# Substitutions in a minibinder against a Macrococcus head-tail adaptor protein

Target, Macrococcus head-tail adaptor protein (possibly a single domain): MKLPRIEVFNDGYFEYGTMKTLRSASKKAIGKEFQSEITPVAFKYLSARDSDYQMAETMNSQLDLKIKAYYFAINNITRSGHVIKLNDRYYDIINTDVDTDRRYIYLYLQEVTANDRANIEQV

Starting minibinder, 90 residues: SSSYSRYIMKSKATGEEVILDLYNVRVLDNLRKGQFVAEYNGEPGILVNVEQTEDGVEIKVSFNEDVPEEDKEEIRDFIEKAVLEYLKEQ

The predicted pose of the binder on its target:
Amino acid sequence: MKLPRIEVFNDGYFEYGTMKTLRSASKKAIGKEFQSEITPVAFKYLSARDSDYQMAETMNSQLDLKIKAYYFAINNITRSGHVIKLNDRYYDIINTDVDTDRRYIYLYLQEVTANDRANIEQV
Amino acid sequence: SSSYSRYIMKSKATGEEVILDLYNVRVLDNLRKGQFVAEYNGEPGILVNVEQTEDGVEIKVSFNEDVPEEDKEEIRDFIEKAVLEYLKEQ
Repeated sequence: MKLPRIEVFNDGYFEYGTMKTLRSASKKAIGKEFQSEITPVAFKYLSARDSDYQMAETMNSQLDLKIKAYYFAINNITRSGHVIKLNDRYYDIINTDVDTDRRYIYLYLQEVTANDRANIEQV
Repeated sequence: SSSYSRYIMKSKATGEEVILDLYNVRVLDNLRKGQFVAEYNGEPGILVNVEQTEDGVEIKVSFNEDVPEEDKEEIRDFIEKAVLEYLKEQ
């Protein structure tokens, strides 16, 4: 009997979505809330190559993570419209790359800094 | 541990035979959380999240747009039975 090759994605779960500004009764911004658009998706970490870092530099970005996941689960993701939530941290999408057979997707991520939180705390 | 299950059904939408393949893509973490993918005629398109809680087993099945609505009840039934069987063997 021929068994399928099953790739395991054991490094955690991620979601994509948008950040909604939370406001007080006086309409002052007090933080941000992640609004997920999908059910969590399993992923695995990949080691970045020199060309991946060069690509990120060309885009004026810092490559913090490279991950792999099933493409069908996130095929509506957009680089400019979505933020990645992964292990309670948030990432902007630098770039995506879909396998030739459209089975897997590679995500190149830059962590959204705590600037938003620090800005709120400083006010 | 890895798992693999196959189910053959007749689509209510097309009348044609459909092969469903279900396999885990994330092994259950301390037997509490896991994820499976199912293929509809060889195309991945069904995501299955499994969580064991104090209240029992939660199995959440998400279908992409390509899976016919009329077929979803039978597919969900197969997936739920297969996942529960896998959990009993762990």

The site comprised target loop residues P4, I6–N10, T39, P40 and R103, strand residues G12, Y13, V41, A42 and Y70, and helical residues F72 and A73. The binder faced it with its β-strands. All structures and binding effects were model predictions, and experiments might show otherwise. Each mutant was made from and compared with the parent sequence, the best design up to that point.

## 1. Q35I

Q35I was judged a large setback for predicted binding. In strand 3 of the binder, Q35 had rested against target Y13, V41 and A42 and hydrogen-bonded to the backbone of P40 and A42. The mutant could not be placed reliably on the target. Isoleucine has no polar side-chain atoms and probably left those backbone groups without a partner.

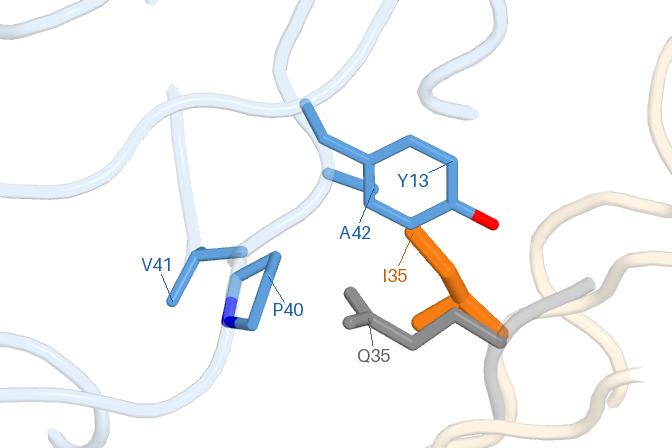
Q35I overlaid on the parent pose near target Y13, P40, V41 and A42, with the old side chain gray, the new one orange and target residues blue. These views use one predicted model apiece and draw its polar contacts as dashes; some don't hold up in repeat predictions, and the text doesn't count them.

## 2. N49Y and S62G

Predicted affinity following N49Y and S62G fell sharply relative to the parent sequence. Binder N49 (strand 4) had contacted target T39 and hydrogen-bonded to the P40 backbone, while binder S62 (strand 5) had hydrogen-bonded to T39. No dependable complex emerged. Tyrosine may have been too bulky and glycine offered no hydroxyl, but the two effects could not be separated.

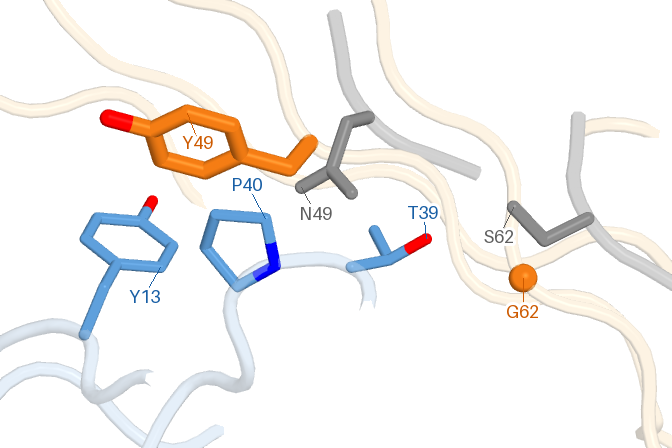
N49Y and S62G near target Y13, T39 and P40.

## 3. S62T

Against the target, the S62T mutant was predicted to perform better than the parent sequence. Threonine preserved the hydrogen bond to target T39, so the contacts alone did not explain the gain. Its β-branched side chain favors strand conformations and may have steadied the hydroxyl. S62T was carried forward.

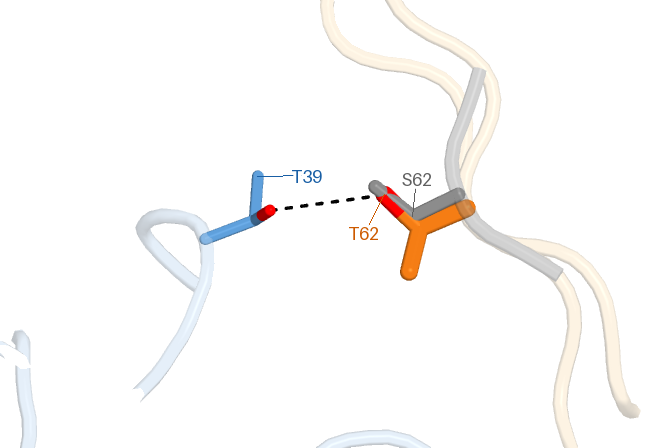
S62T beside target T39.

## 4. V25W

V25W was flagged as probably far looser than the parent sequence in the model. In binder strand 2, V25 had formed a main-chain hydrogen bond with target F9 and lain against Y70. With tryptophan, the binding mode became uncertain, plausibly because an indole could not fit where the two backbones met.

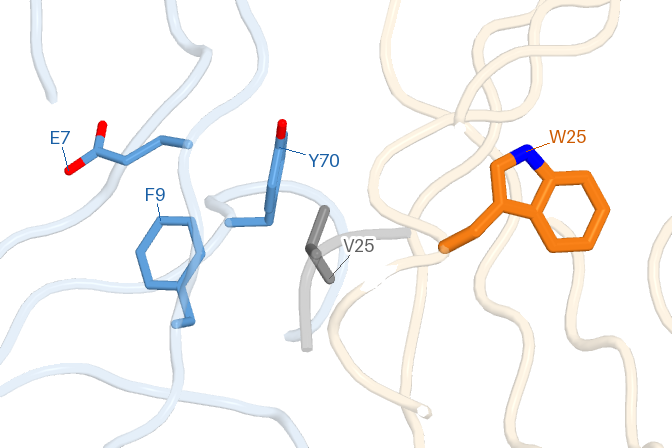
V25W overlaid on the parent pose near target E7, F9 and Y70.

## 5. V25I and G34V

Together, V25I and G34V counted as an improvement in predicted binding. Binder I25 retained the main-chain bond to target F9 and the Y70 contact, and now also packed against F9. In strand 3, binder G34 had bonded through its backbone to target Y13, whereas V34 only grazed it.

Binder V27 and L28 gained contacts with target V8 and N10, respectively, while binder Y23 and R26 lost packing against target Y70 and A42. The extra carbon of isoleucine may have filled space beside F9, although neither substitution was tested alone. Both were carried forward.

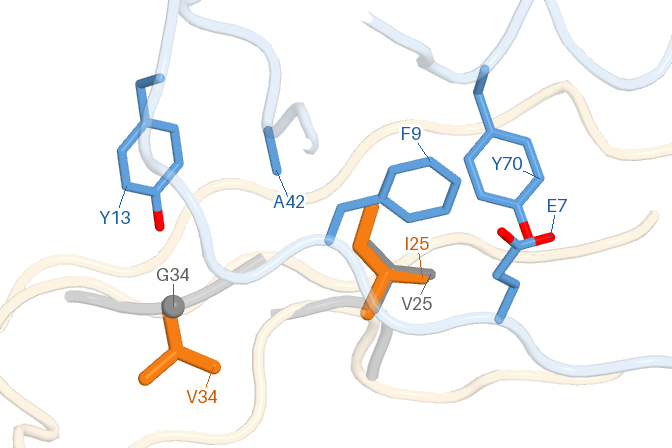
V25I and G34V near target E7, F9, Y13, A42 and Y70.

## 6. Q35M and N41I

Following Q35M and N41I, computed affinity dropped steeply, and no credible pose was found. Binder loop residue N41 had only brushed target M1. Methionine resembles glutamine in length but cannot reproduce its amide hydrogen bonds to the backbone of target P40 and A42. Together with Q35I, this suggested a need for the amide, though N41I may have contributed.

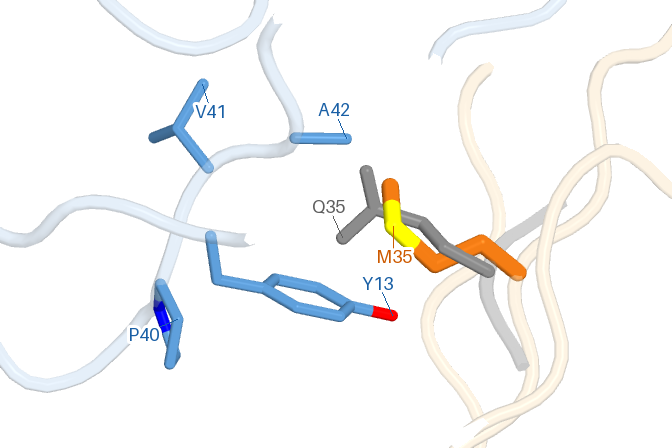
Q35M near target Y13, P40, V41 and A42.

## 7. D29E

The D29E mutant performed on par with the parent sequence in the predictions. Neither side chain at this binder loop position engaged the target consistently, and the negative charge was conserved. The substitution was not retained.

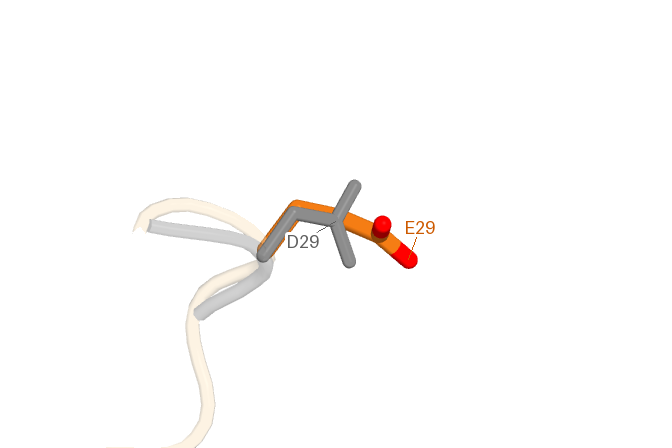
D29E, with no target residue close enough to be drawn.

## 8. S1G

S1G was marked as likely to bind much more loosely than the parent sequence. The binder's N-terminal serine had made no persistent target contact. Glycine lightly touched target P4 and I6, and binder I19 lost contact with target M1. These small shifts did not account for so large an effect, and serine was kept.

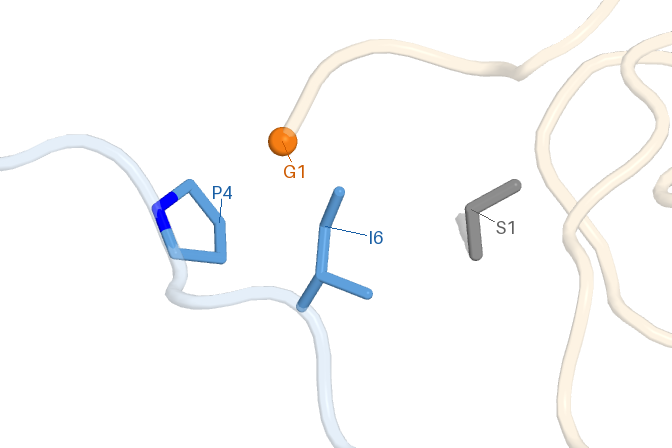
S1G near target P4 and I6, with the parent binder overlaid on the mutant pose.

## 9. Y4F

Y4F was rated a major loss for modelled binding. In binder strand 1, Y4 had leaned against target L3 and P4, but phenylalanine made no lasting contact. Binder R6 lost its hydrogen bond to the target K2 backbone, and binder Y23 lost its bonds to target Y70 and R103. The Y4 hydroxyl had no identified target partner, so it may have acted indirectly by organizing this edge of the interface.

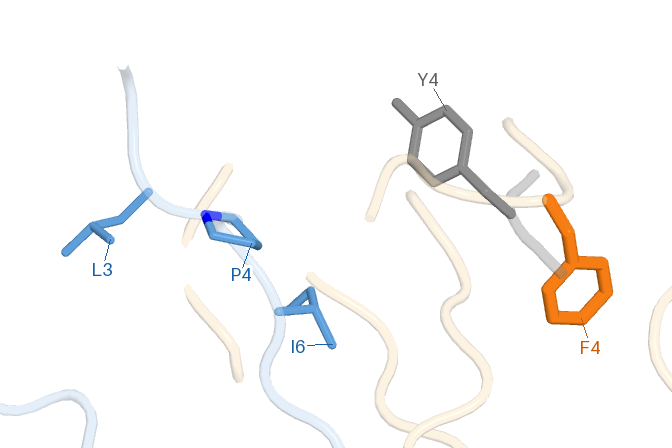
Y4F near target L3, P4 and I6.

## 10. I25L and T62I

Expected affinity decreased greatly with I25L and T62I, and the binder could not be positioned with confidence. Binder I25 had contacted target F9 and Y70, while binder T62 only skimmed target T39 in this parent. Leucine removed the β-branching shared by valine and isoleucine at position 25, and isoleucine removed the hydroxyl shared by serine and threonine at position 62. Either change could have been responsible.

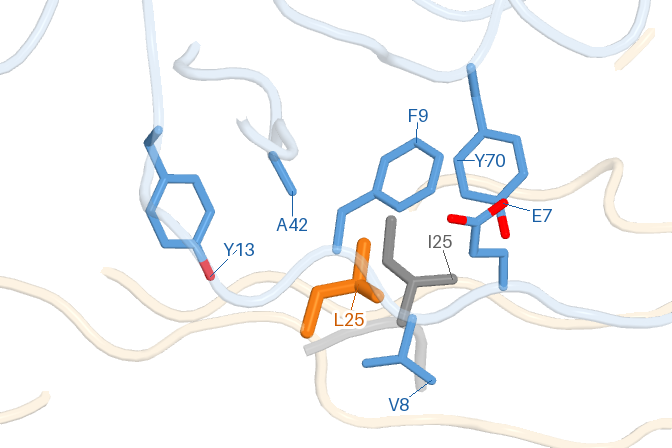
I25L near target E7, V8, F9, Y13, A42 and Y70.

## 11. Y23W

In the model, the Y23W mutant fared far worse than the parent sequence. In binder strand 2, Y23 had packed against target P4 and I6 and hydrogen-bonded to Y70 and R103. Tryptophan kept only the I6 contact. Binder R26 gained a bond to the target N10 backbone, but binder R6, V27 and L28 lost interactions with target K2, V8 and N10, respectively. The larger ring, lacking a phenolic hydroxyl, apparently could not bridge the same polar groups.

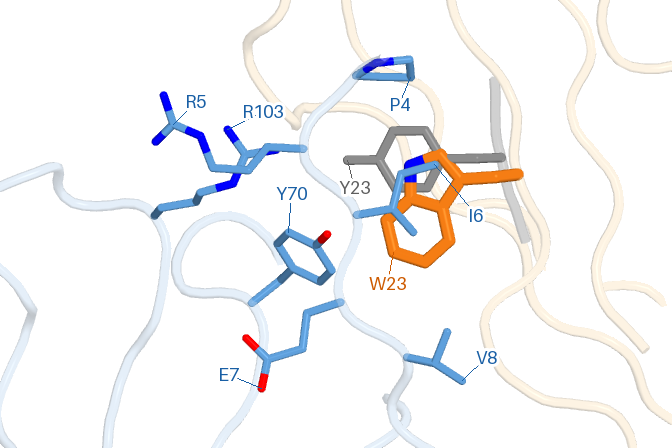
Y23W near target P4, I6, Y70 and R103.

## 12. E39W and K60Y

The combination of E39W and K60Y was flagged as probably much weaker in predicted binding. Binder E39 (strand 3) had formed a salt bridge with target R103, and binder K60 (strand 5) had hydrogen-bonded to target T39. Replacing both charged residues with aromatics left no trustworthy pose. Loss of the salt bridge was a plausible cause, but it was not isolated.

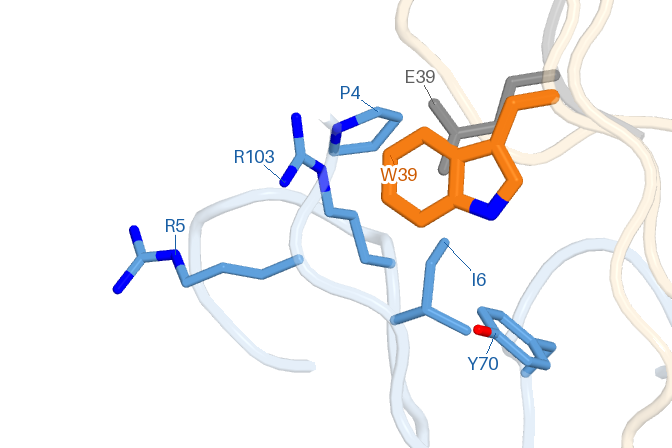
E39W near target P4, I6, Y70 and R103.

## 13. L28N and V34Q

L28N with V34Q was considered neutral for predicted binding. In binder strand 2, asparagine gave up the contact that L28 had made with target N10, while Q34, like valine, stayed at the fringe of target Y13. Binder R26 gained hydrogen bonds to the backbone of target F9 and G12 and a contact with A42, which may have offset the loss. Neither substitution was kept.

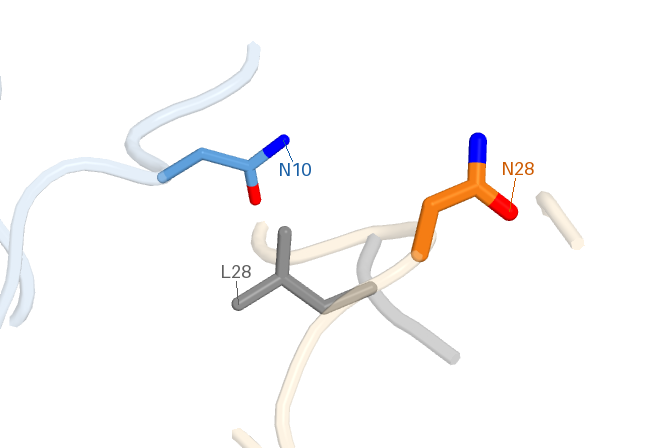
L28N beside target N10.

## 14. R26A

Computed affinity following R26A increased over that of the parent sequence. In binder strand 2, R26 had lain against target N10 and Y13 and hydrogen-bonded to Y13. Alanine made only glancing contact with target F9, N10, Y13 and A42, but binder L28 now reached G12 and Y13. Binder Y4, R6 and I19 lost their interactions with target L3, K2 and M1, respectively.

Removing a long, flexible, charged side chain may have let leucine settle against the tyrosine ring, outweighing the lost hydrogen bond. R26A was carried forward.

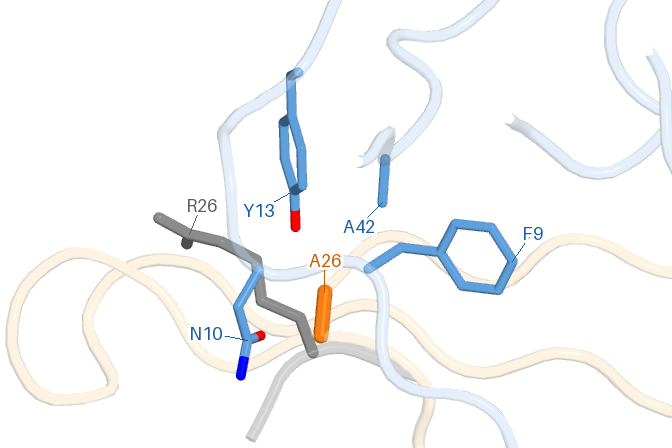
R26A near target F9, N10, Y13 and A42.

## 15. V37M

Against the target, the V37M mutant was predicted to do much worse than the parent sequence. In binder strand 3, V37 had sat against both target Y70 and F72, whereas methionine contacted only F72. Binder I25 also lost packing against target F9, and binder Q35 against target V41 and A42. The longer side chain probably wedged apart surfaces that compact valine had allowed to meet.

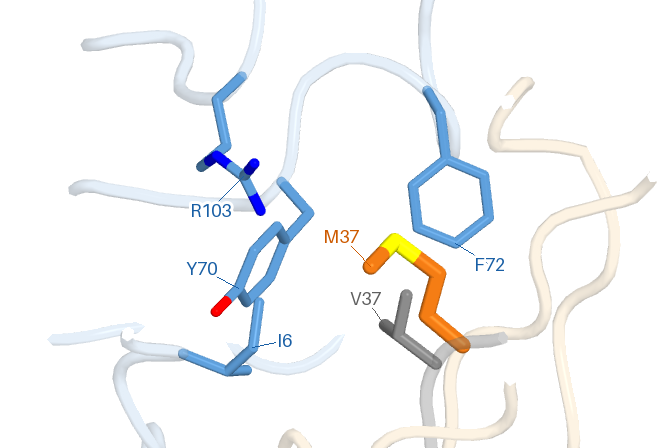
V37M near target I6, Y70, F72 and R103.

## 16. K60L

K60L was marked as probably indistinguishable from the parent sequence in modelled affinity. Binder K60 made only marginal contact with target T39 in this parent. Leucine packed against T39, but binder L47 lost its own contact there, suggesting that one nonpolar contact had replaced another. Lysine was retained.

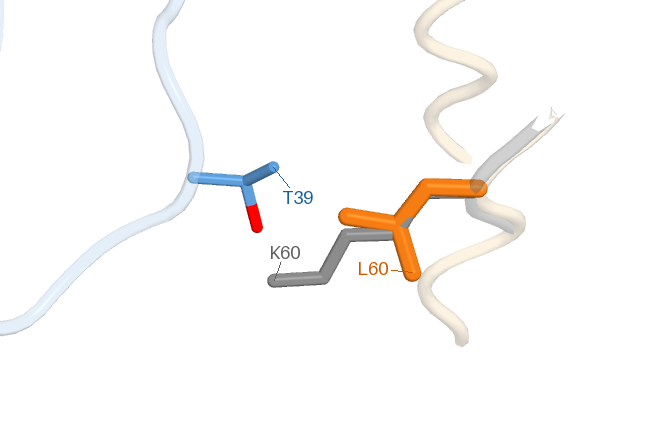
K60L beside target T39.

## 17. I8V

I8V was judged neutral for computed binding. Neither isoleucine nor valine at this position in binder strand 1 had a stable target contact, and both suit a β-strand. Binder Y4 gained a contact with target M1 without evident benefit. The substitution was not adopted.

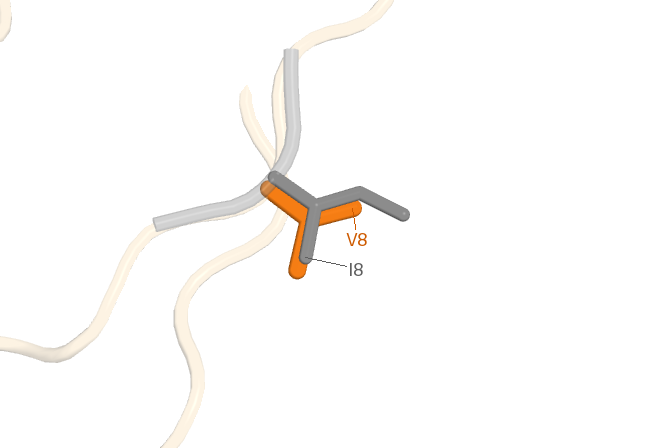
I8V, with no target residue near enough to be shown.

## 18. V34Y

Predicted affinity was maintained following V34Y. Binder V34 had only grazed target Y13, while Y34 restored a backbone hydrogen bond to it. Binder Y4 and R6 also gained contacts with target L3 and M1, respectively. As with glutamine, the result suggested that side-chain identity mattered little at position 34, and valine was kept.

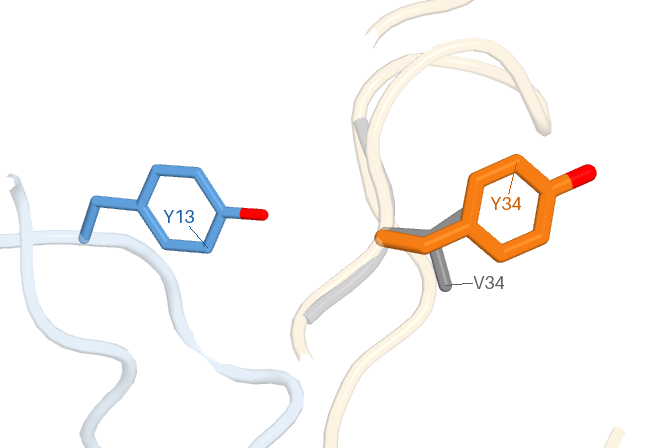
V34Y beside target Y13.

## Final design and preferences of the target

The best design carried V25I, R26A, G34V and S62T. It was predicted to bind far better than the starting minibinder, with a confidently modelled interface.

Final sequence: SSSYSRYIMKSKATGEEVILDLYNIAVLDNLRKVQFVAEYNGEPGILVNVEQTEDGVEIKVTFNEDVPEEDKEEIRDFIEKAVLEYLKEQ

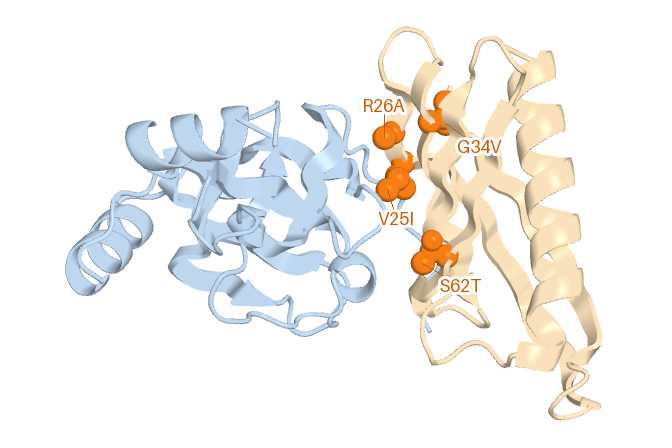
The final complex, with the target pale blue, the binder pale orange and side chains that differ from the start shown as orange spheres.

The predictions favored a binder strand hydrogen-bonded through its backbone to target F9 and N10, with compact, β-branched side chains facing the target's aromatic residues. Binder I25 met F9 and Y70, and binder V37 met Y70 and F72, flanked by binder P44 and L47. Tryptophan at position 25 and methionine at position 37 were strongly disfavored. Alanine was preferred to arginine at position 26, with binder L28 covering target G12 and Y13.

Around this nonpolar patch, the predictions favored specific polar groups: the amide of binder Q35 for the backbone of target P40 and A42, tyrosine at binder position 23 for target Y70 and R103, and threonine at binder position 62 for target T39. Binder E39, paired with target R103, and binder N49, bonded to the target P40 backbone, also appeared worth keeping, although each was altered only in a double mutant.

Binder positions 8, 29, 34 and 60 accepted some substitutions with little predicted change, whereas S1G and Y4F were costly despite their peripheral location. Overall, the predictions favored small adjustments of fit and disfavored adding bulk at close contacts or removing the polar partners of the target's backbone, Y70 and R103.